Engineer: The target is the 2Fe-2S iron-sulfur cluster-binding protein from Hyphomicrobiales, possibly one domain of it.

Target sequence: MTTITFIQPDGAAREVVAKPGESGMQAATRAGVEGIIGECGGSCMCATCHVEVAPQDIGRLPPRDDIEQEMLESILTDVPEGSRLCCQIKLVPELDGLVLHVVEIAG

Starting nanobody, numbered sequentially from its first residue: EVQLVESGGGVVQPGGSLRLSCVASRIDLHKHATAWYRQTPGNQRDWLATIGKKGHTGYADSVKGRFTVSRDNAKNTVYLQMNSLRPEDTALYYCRDALYGYWGQGTLVTVSS

Folding the sequences together gives this model.
């Protein structure tokens, strides 16, 4: 069982139990997490699933691939180490307790 | 201020082609991701395609293989080439800047006999 905590932009925490094979975006949208829209359905090209990973959890994730890095660089002037598109985070049991801070979308 | 202006819409028969343009002022599109959306009356905007600052592109399944997004940095313009158009592609088409969230006013595409 993998439980993820989304910290919404107002600071409110939302705990979501992941279904097998879900991405962070899929779990957030299924649970109604505020601020995660997922307009592109997880293709990494709309950036509506932008999160900052809690500092203690950054090392638990695989590195960004080139497409994710390009999108983050296309939507941020600086890209913090913890910035991720949560559609690119596969929720496996090893990630139980992961904390993701939802970033409000510009505009 | 910042403006995105779409153009190139019109009436076309099924199977036809159109090329839409999104011209930006006061921002450089080559430094941002630019996306195309469309909207039919009574529905939310649907994402269609994005081009990132380094030129990587992605497409919604509904348009993959028929639509191509591209950018001309010298003209500060992003294009949407639309081929094999269908009546269900009839919509108001918007471009959007992903860094700051600006929208254009839209250009109408009607696919009808």
């Amino acid at each position: 069982m993998t439980t993820i905590t989304f910290i919404q932009p107002d600071g409110a925490a939302r705990e979501v139990v992941a279904k097998p094979g879900e991405s962070g975006m899929q779990a957030a949208t299924r649970a109604g997490v505020e601020g995660i829209i997922g307009e592109c359905g997880g293709s990494c090209m709309c950036a509506t699933c932008h999160v900052e990973v809690a500092p203690q959890d950054i090392g638990r994730l695989p590195p960004r691939d080139d497409i994710e890095q390009e999108m983050l660089e296309s939507i941020l002037t600086d890209v913090p180490e913890g910035s991720r598109l949560c559609c690119q985070i596969k929720l496996v049991p090893e990630l139980d307790g992961l904390v993701l801070h939802v970033v409000e979308i510009a505009g | 201020e910042v403006q995105l202006v779409e153009s190139g819409g019109g009436v076309v028969q099924p199977g036809g082609s159109l090329r839409l343009s999104c011209v930006a002022s006061r921002i450089d599109l080559h430094k941002h991701a630019t996306a195309w959306y469309r909207q039919t009356p009574g529905n939310q905007r649907d994402w269609l395609a994005t081009i990132g600052k380094k030129g990587h592109t992605g497409y919604a399944d509904s348009v993959k293989g028929r639509f191509t997004v591209s950018r001309d940095n010298a003209k500060n313009t992003v294009y949407l080439q639309m081929n094999s158009l269908r009546p269900e592609d009839t919509a108001l088409y918007y471009c959007r800047d992903a860094l700051y969230g600006y929208w254009g006013q839209g250009t109408l595409v009607t696919v009808s006999s």

Analyst: The binding effects discussed here are plausible, but structures and outcomes alike are computed, not measured.

Engineer: Round one is a swap in CDR3, Leu99 to Asp. How would you characterise the binding outcome?

Analyst: Impaired binding, by prediction. In the starting design, the binder's Leu99 packs against the target's Ile75 and Leu76, both greasy side chains. Asp99 has no reliable modelled position, so its own contacts are unknown. A likely reason is that a negative charge is a poor replacement for a nonpolar side chain beside such neighbours. The starting design remains the current lead.

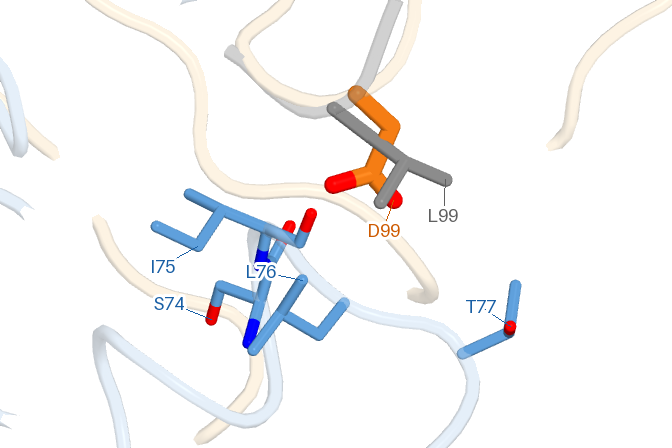
Close-up of Leu99 to Asp laid onto the earlier design's pose, with the old side chain gray, the new one orange and target residues, including Ile75 and Leu76, in blue. Dashes in these pictures mark polar contacts in a single prediction; the discussion ignores those that don't recur across predictions.

Engineer: Now two CDR2 swaps together, Thr50 to Val and His56 to Asn. If the binder carried both, would its binding get stronger?

Analyst: No, it is predicted to weaken instead. In the lead, Thr50's side chain hydrogen-bonds to the backbone of target Met45, and the residue also packs on Met45 and Met71. His56 packs on target Met45 and Ile67, while its backbone hydrogen-bonds to Glu70. Neither replacement is placed with confidence. Valine is close to threonine in size but can't make that side-chain hydrogen bond, which may contribute, though the pair can't be separated. Neither swap is kept.

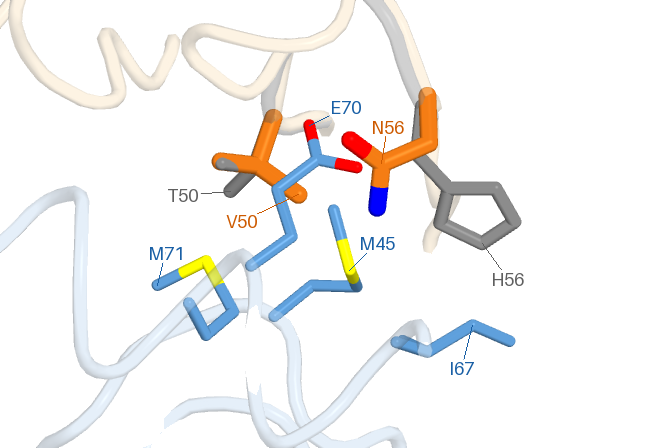
Close-up of Thr50 to Val and His56 to Asn laid onto the earlier design's pose, with target residues Met45, Ile67, Glu70 and Met71.

Engineer: Next, Ala33 to Tyr in CDR1 with Lys53 to Tyr in CDR2. Tell me what they do to affinity for the target.

Analyst: They lower it, according to the predictions. Ala33 is a small residue packed on target Met71. Lys53 packs on target Glu73 and Ser74, and its backbone hydrogen-bonds to Glu70 and Ser74. The model gives no trustworthy placement for either tyrosine. Replacing lysine removes a positive charge near acidic residues, and tyrosine is far bulkier than alanine; either could hurt, and this round doesn't say which does. The lead is unchanged.

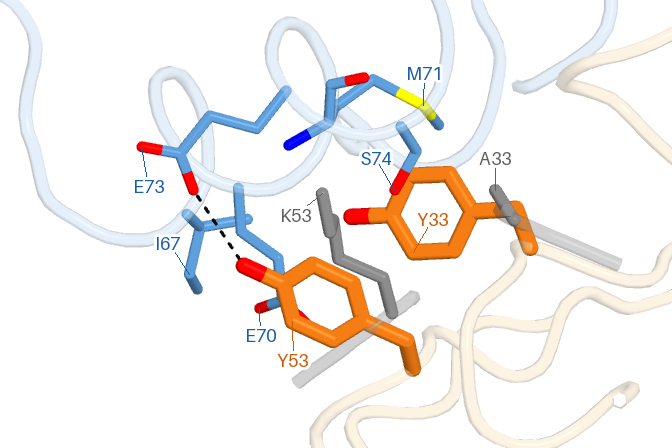
Close-up of Ala33 to Tyr and Lys53 to Tyr, with target residues including Glu70, Met71, Glu73 and Ser74.

Engineer: Back to CDR3, with Leu99 to Ile. Should this swap be avoided?

Analyst: Yes, binding is predicted to drop. Leu99 still packs on target Ile75 and Leu76 in the lead, whereas the contacts of Ile99 can't be read reliably. Isoleucine is as nonpolar as leucine and about the same size, so greasiness alone evidently isn't enough here. The contacts don't explain more than that. Leu99 stays.

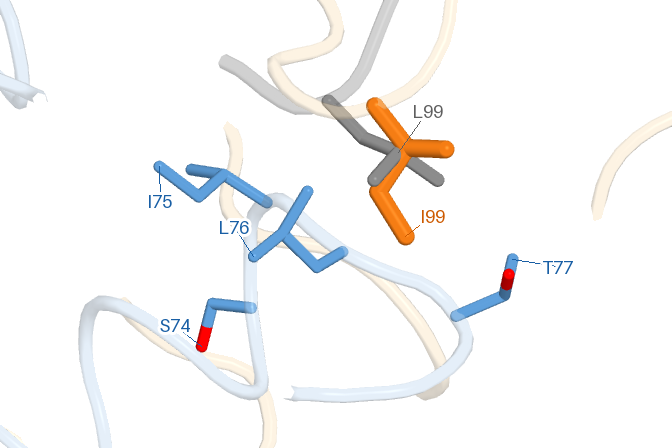
Close-up of Leu99 to Ile, with target residues including Ile75 and Leu76.

Engineer: Thr50 to Pro, in CDR2. True or false: with it, the binder no longer binds as well as the current lead?

Analyst: True, it is predicted to bind less well. Thr50 is the residue whose side chain hydrogen-bonds to the backbone of target Met45 while packing on Met45 and Met71. Pro50 has no confident position. Like valine, proline has no polar side-chain group to replace that bond, which probably matters. The lead keeps its threonine.

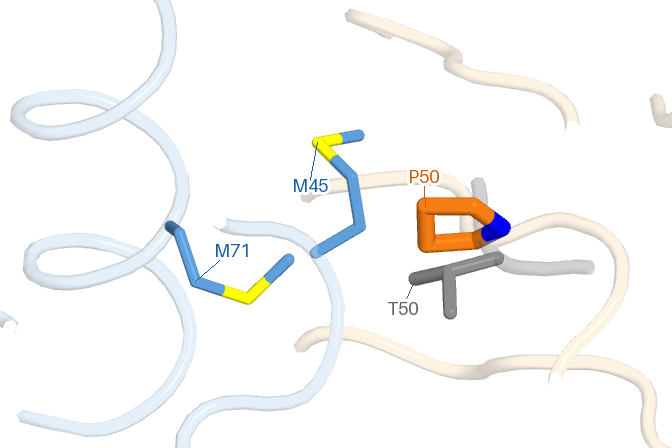
Close-up of Thr50 to Pro, with target residues Met45 and Met71.

Engineer: Another CDR2 pair: Gly52 to His and His56 to Arg. What is the binding outcome?

Analyst: Improved binding, by prediction. Gly52 makes only slight contact with target Met45, Glu70 and Ser74. His52 packs on Met45, Glu70 and Met71, and its side chain hydrogen-bonds to the backbone of Cys44. At position 56, arginine keeps the packing on target Met45 and Ile67 and forms a salt bridge with Glu70, in place of histidine's backbone hydrogen bond.

There is a cost: Lys53 loses its packing on target Glu73, and Lys54 loses its packing and backbone hydrogen bond to Glu70. The new contacts, including a positive charge paired with an acidic residue, plausibly outweigh that. The swaps came together, so neither can claim the gain alone. Both carry forward in the new lead.

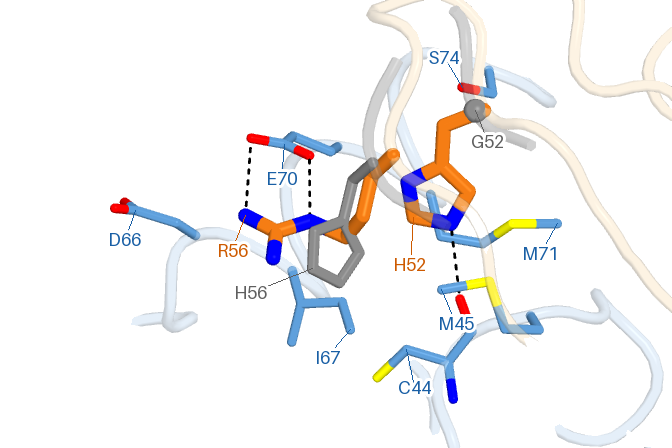
Close-up of Gly52 to His and His56 to Arg, with target residues including Cys44, Met45, Ile67, Glu70 and Met71.

Engineer: On that lead, Gly58 to Arg, also in CDR2. Would binding get stronger?

Analyst: No, it is expected to weaken by a large margin. Gly58 has no side chain and only grazes target Met45. Arg58 can't be placed with confidence. Arginine is long and charged, so a lack of room is one reasonable inference. The glycine stays.

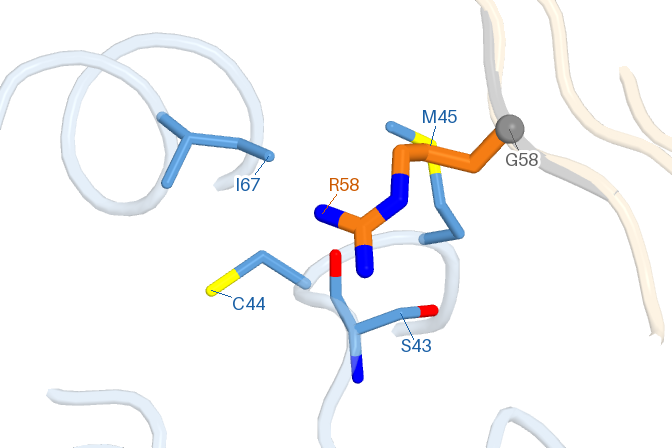
Close-up of Gly58 to Arg laid onto the earlier design's pose, with target residues including Cys44 and Met45.

Engineer: Thr50 to Leu. Tell me what that does to affinity.

Analyst: It lowers it greatly, in the predictions. In the current lead, Thr50 still packs on target Met45 and hydrogen-bonds through its side chain to that residue's backbone. Leu50's contacts are uncertain. Leucine offers more greasy surface but no hydrogen-bonding group, again suggesting that threonine's polar group counts. The lead doesn't change.

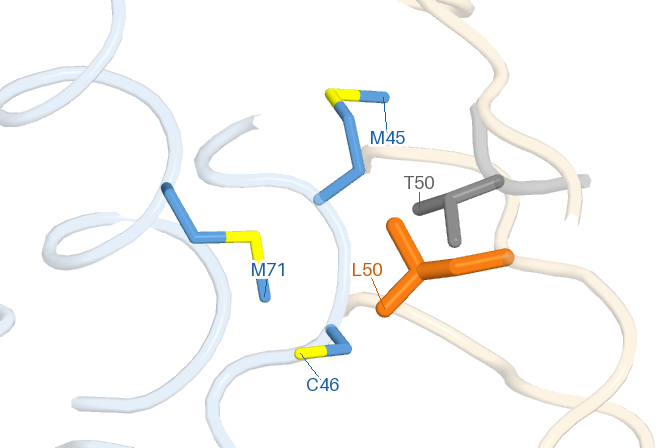
Close-up of Thr50 to Leu, with target residues Met45, Cys46 and Met71.

Engineer: Ala33 to Ile in CDR1, together with Leu99 to Ile in CDR3. Should these be avoided?

Analyst: Yes, binding is predicted to drop sharply. Ala33 packs on target Met71 and shares a backbone-to-backbone hydrogen bond with Ser74; Leu99 packs on target Ile75. Neither isoleucine has a dependable pose. The added bulk at position 33 may be a problem, but the pair leaves the blame undivided. Both original residues stay.

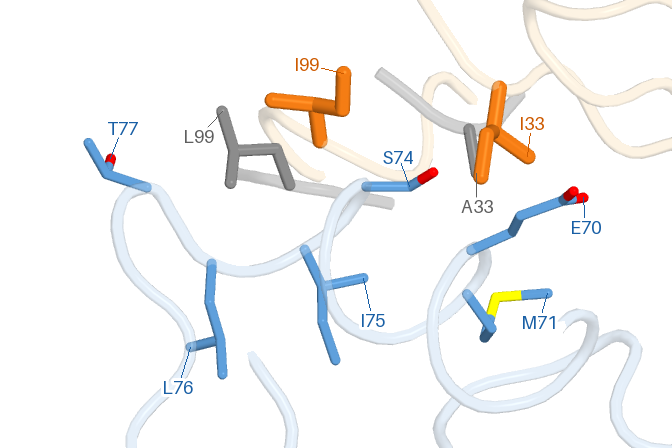
Close-up of Ala33 to Ile and Leu99 to Ile, with target residues including Met71, Ser74 and Ile75.

Engineer: Gly58 to Val. True or false: the binder no longer binds as well as the lead?

Analyst: True, and the predicted loss is large. Gly58 merely brushes target Met45, and Val58 has no reliable placement. Valine is uncharged and much smaller than arginine, so charge can't be the whole story; any sizeable side chain may be too much. Gly58 is retained.

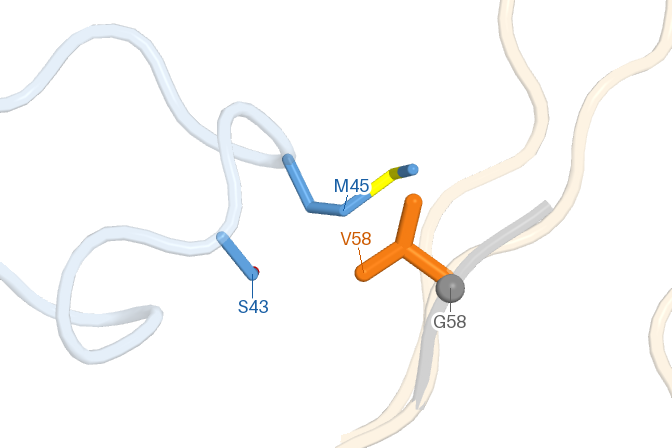
Close-up of Gly58 to Val laid onto the earlier design's pose, with target residues Ser43 and Met45.

Engineer: Ala33 to Ser is a much smaller change. How does binding come out?

Analyst: Impaired, and by a wide margin in the predictions. Ala33 packs on target Met71 and bonds backbone-to-backbone with Ser74. Ser33's contacts are unresolved. Serine is only slightly larger than alanine but polar, which may suit the neighbourhood of a methionine less well. Alanine remains in the lead.

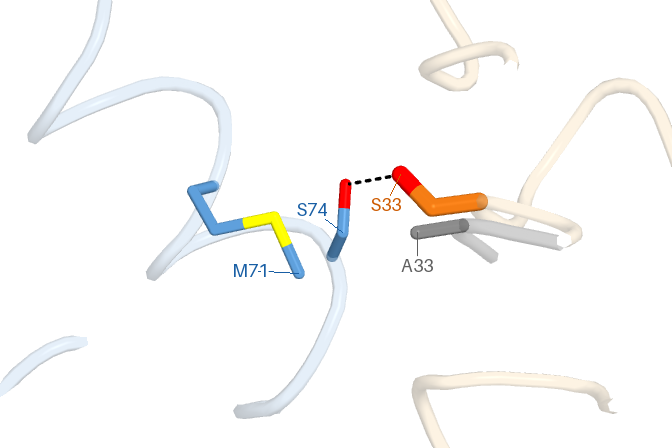
Close-up of Ala33 to Ser, with target residues Met71 and Ser74.

Engineer: And Gly58 to Ser? Would that make binding stronger?

Analyst: No, it is predicted to be much weaker. The lead's glycine has only marginal contact with target Met45, and the model is unsure where Ser58 goes. Since even this small side chain fares badly, position 58 seems to have little tolerance for any side chain. The lead holds.

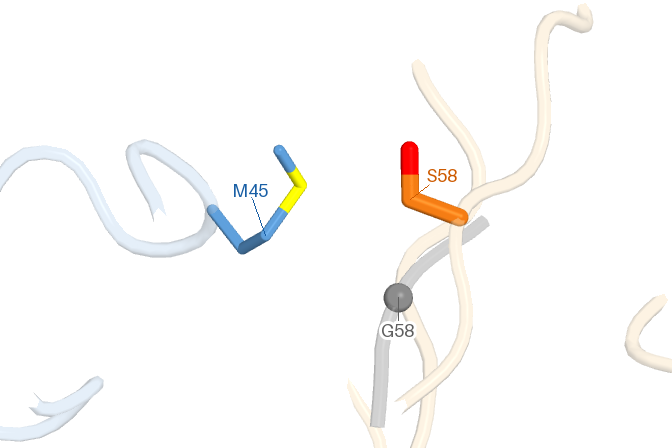
Close-up of Gly58 to Ser, with target residue Met45.

Engineer: Ala33 to Pro. What does it do to affinity?

Analyst: It lowers it substantially, by prediction. The alanine's packing on target Met71 and backbone bond with Ser74 are the contacts at stake, and Pro33 has no confident pose to compare. Proline is nonpolar, so polarity can't explain this loss; its larger size might. Ala33 stays.

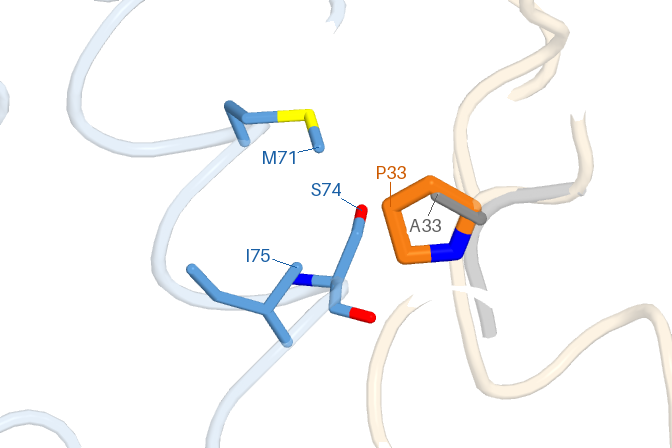
Close-up of Ala33 to Pro laid onto the earlier design's pose, with target residues Met71, Ser74 and Ile75.

Engineer: Leu99 to Ala, in CDR3. Should it be avoided?

Analyst: No, it is predicted to boost binding, and by a large margin. Leu99 packs on target Ile75, and so does Ala99, so the listed contacts don't account for the gain. One inference is that a smaller nonpolar side chain fits better here. Ala99 joins the lead.

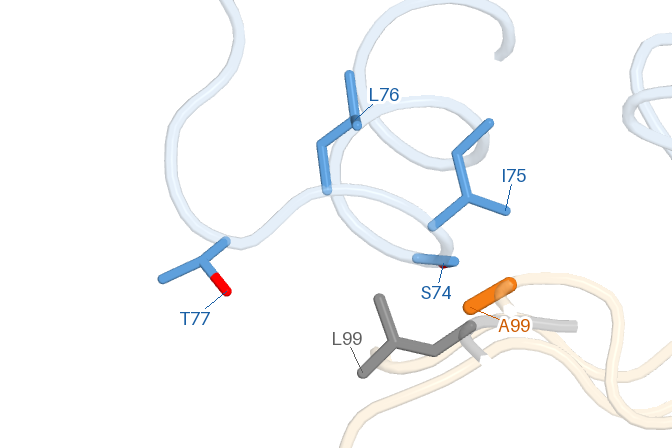
Close-up of Leu99 to Ala, with target residues including Ile75 and Leu76.

Engineer: Gly101 to Leu, further along CDR3. True or false: the binder no longer binds as well as the lead?

Analyst: True, it is predicted to bind less well. Gly101 lies lightly against target Ile105, Ala106 and Gly107, while Leu101 packs on Ala106. That extra packing doesn't pay off, and the contacts don't show why. Gly101 is kept.

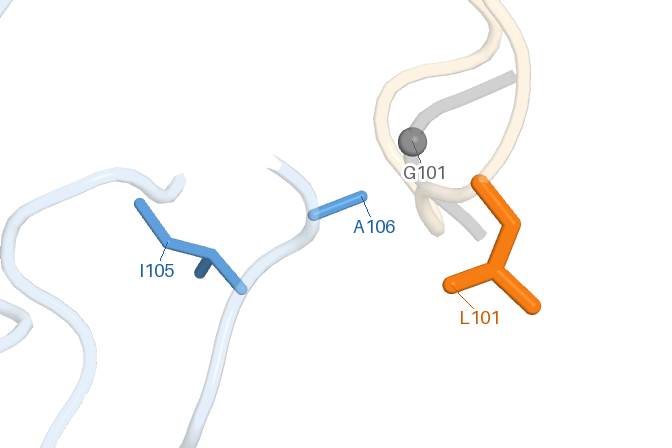
Close-up of Gly101 to Leu, with target residues Ile105 and Ala106.

Engineer: Ala98 to Leu, next to the new alanine. Characterise the outcome.

Analyst: Improved binding, by prediction. Ala98 has only faint contact with target Ala47, Met71, Ile75 and Ile105; Leu98 packs properly on Met71. The binder's Arg96 loses a salt bridge with target Glu39. The larger greasy side chain beside a methionine plausibly more than compensates. Leu98 enters the lead.

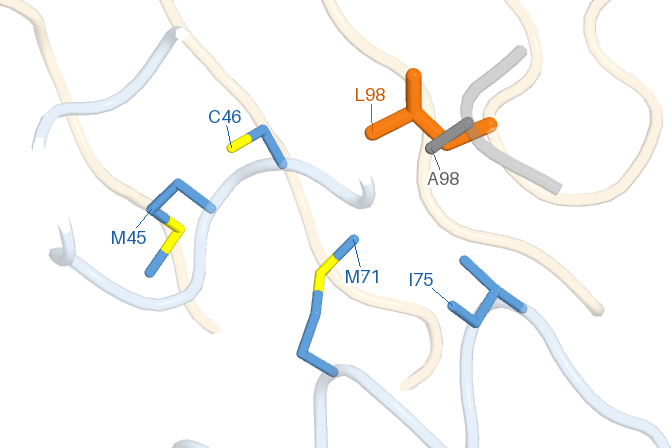
Close-up of Ala98 to Leu, with target residues Met45, Cys46, Met71 and Ile75.

Engineer: Which design is the overall best?

Analyst: This one, carrying His52, Arg56, Leu98 and Ala99. It is predicted to bind far better than the start, with a confidently modelled interface.

Final design: EVQLVESGGGVVQPGGSLRLSCVASRIDLHKHATAWYRQTPGNQRDWLATIHKKGRTGYADSVKGRFTVSRDNAKNTVYLQMNSLRPEDTALYYCRDLAYGYWGQGTLVTVSS

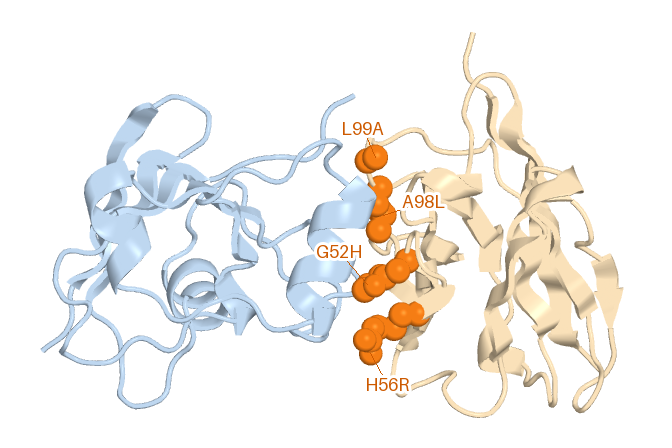
The whole final complex, target pale blue and binder pale orange, with the side chains that differ from the start as orange spheres.

Engineer: So what does this target want from a binder?

Analyst: The predictions favor a CDR2 that meets the target's Met45 and its acidic residues. Keep threonine at 50, for its side-chain hydrogen bond to Met45's backbone; valine, proline and leucine all did worse, though valine was tested only alongside another swap. Histidine at 52 and arginine at 56 are favored as a pair, with Arg56 facing Glu70 and Lys54 facing Glu73. Leave 58 as glycine.

Around target Met71 and Ile75, small and large nonpolar side chains each have their place: alanine at 33 and 99, leucine at 98. Avoid serine or proline at 33, and aspartate or isoleucine at 99. Keep glycine at 101, where more packing didn't mean better predicted binding.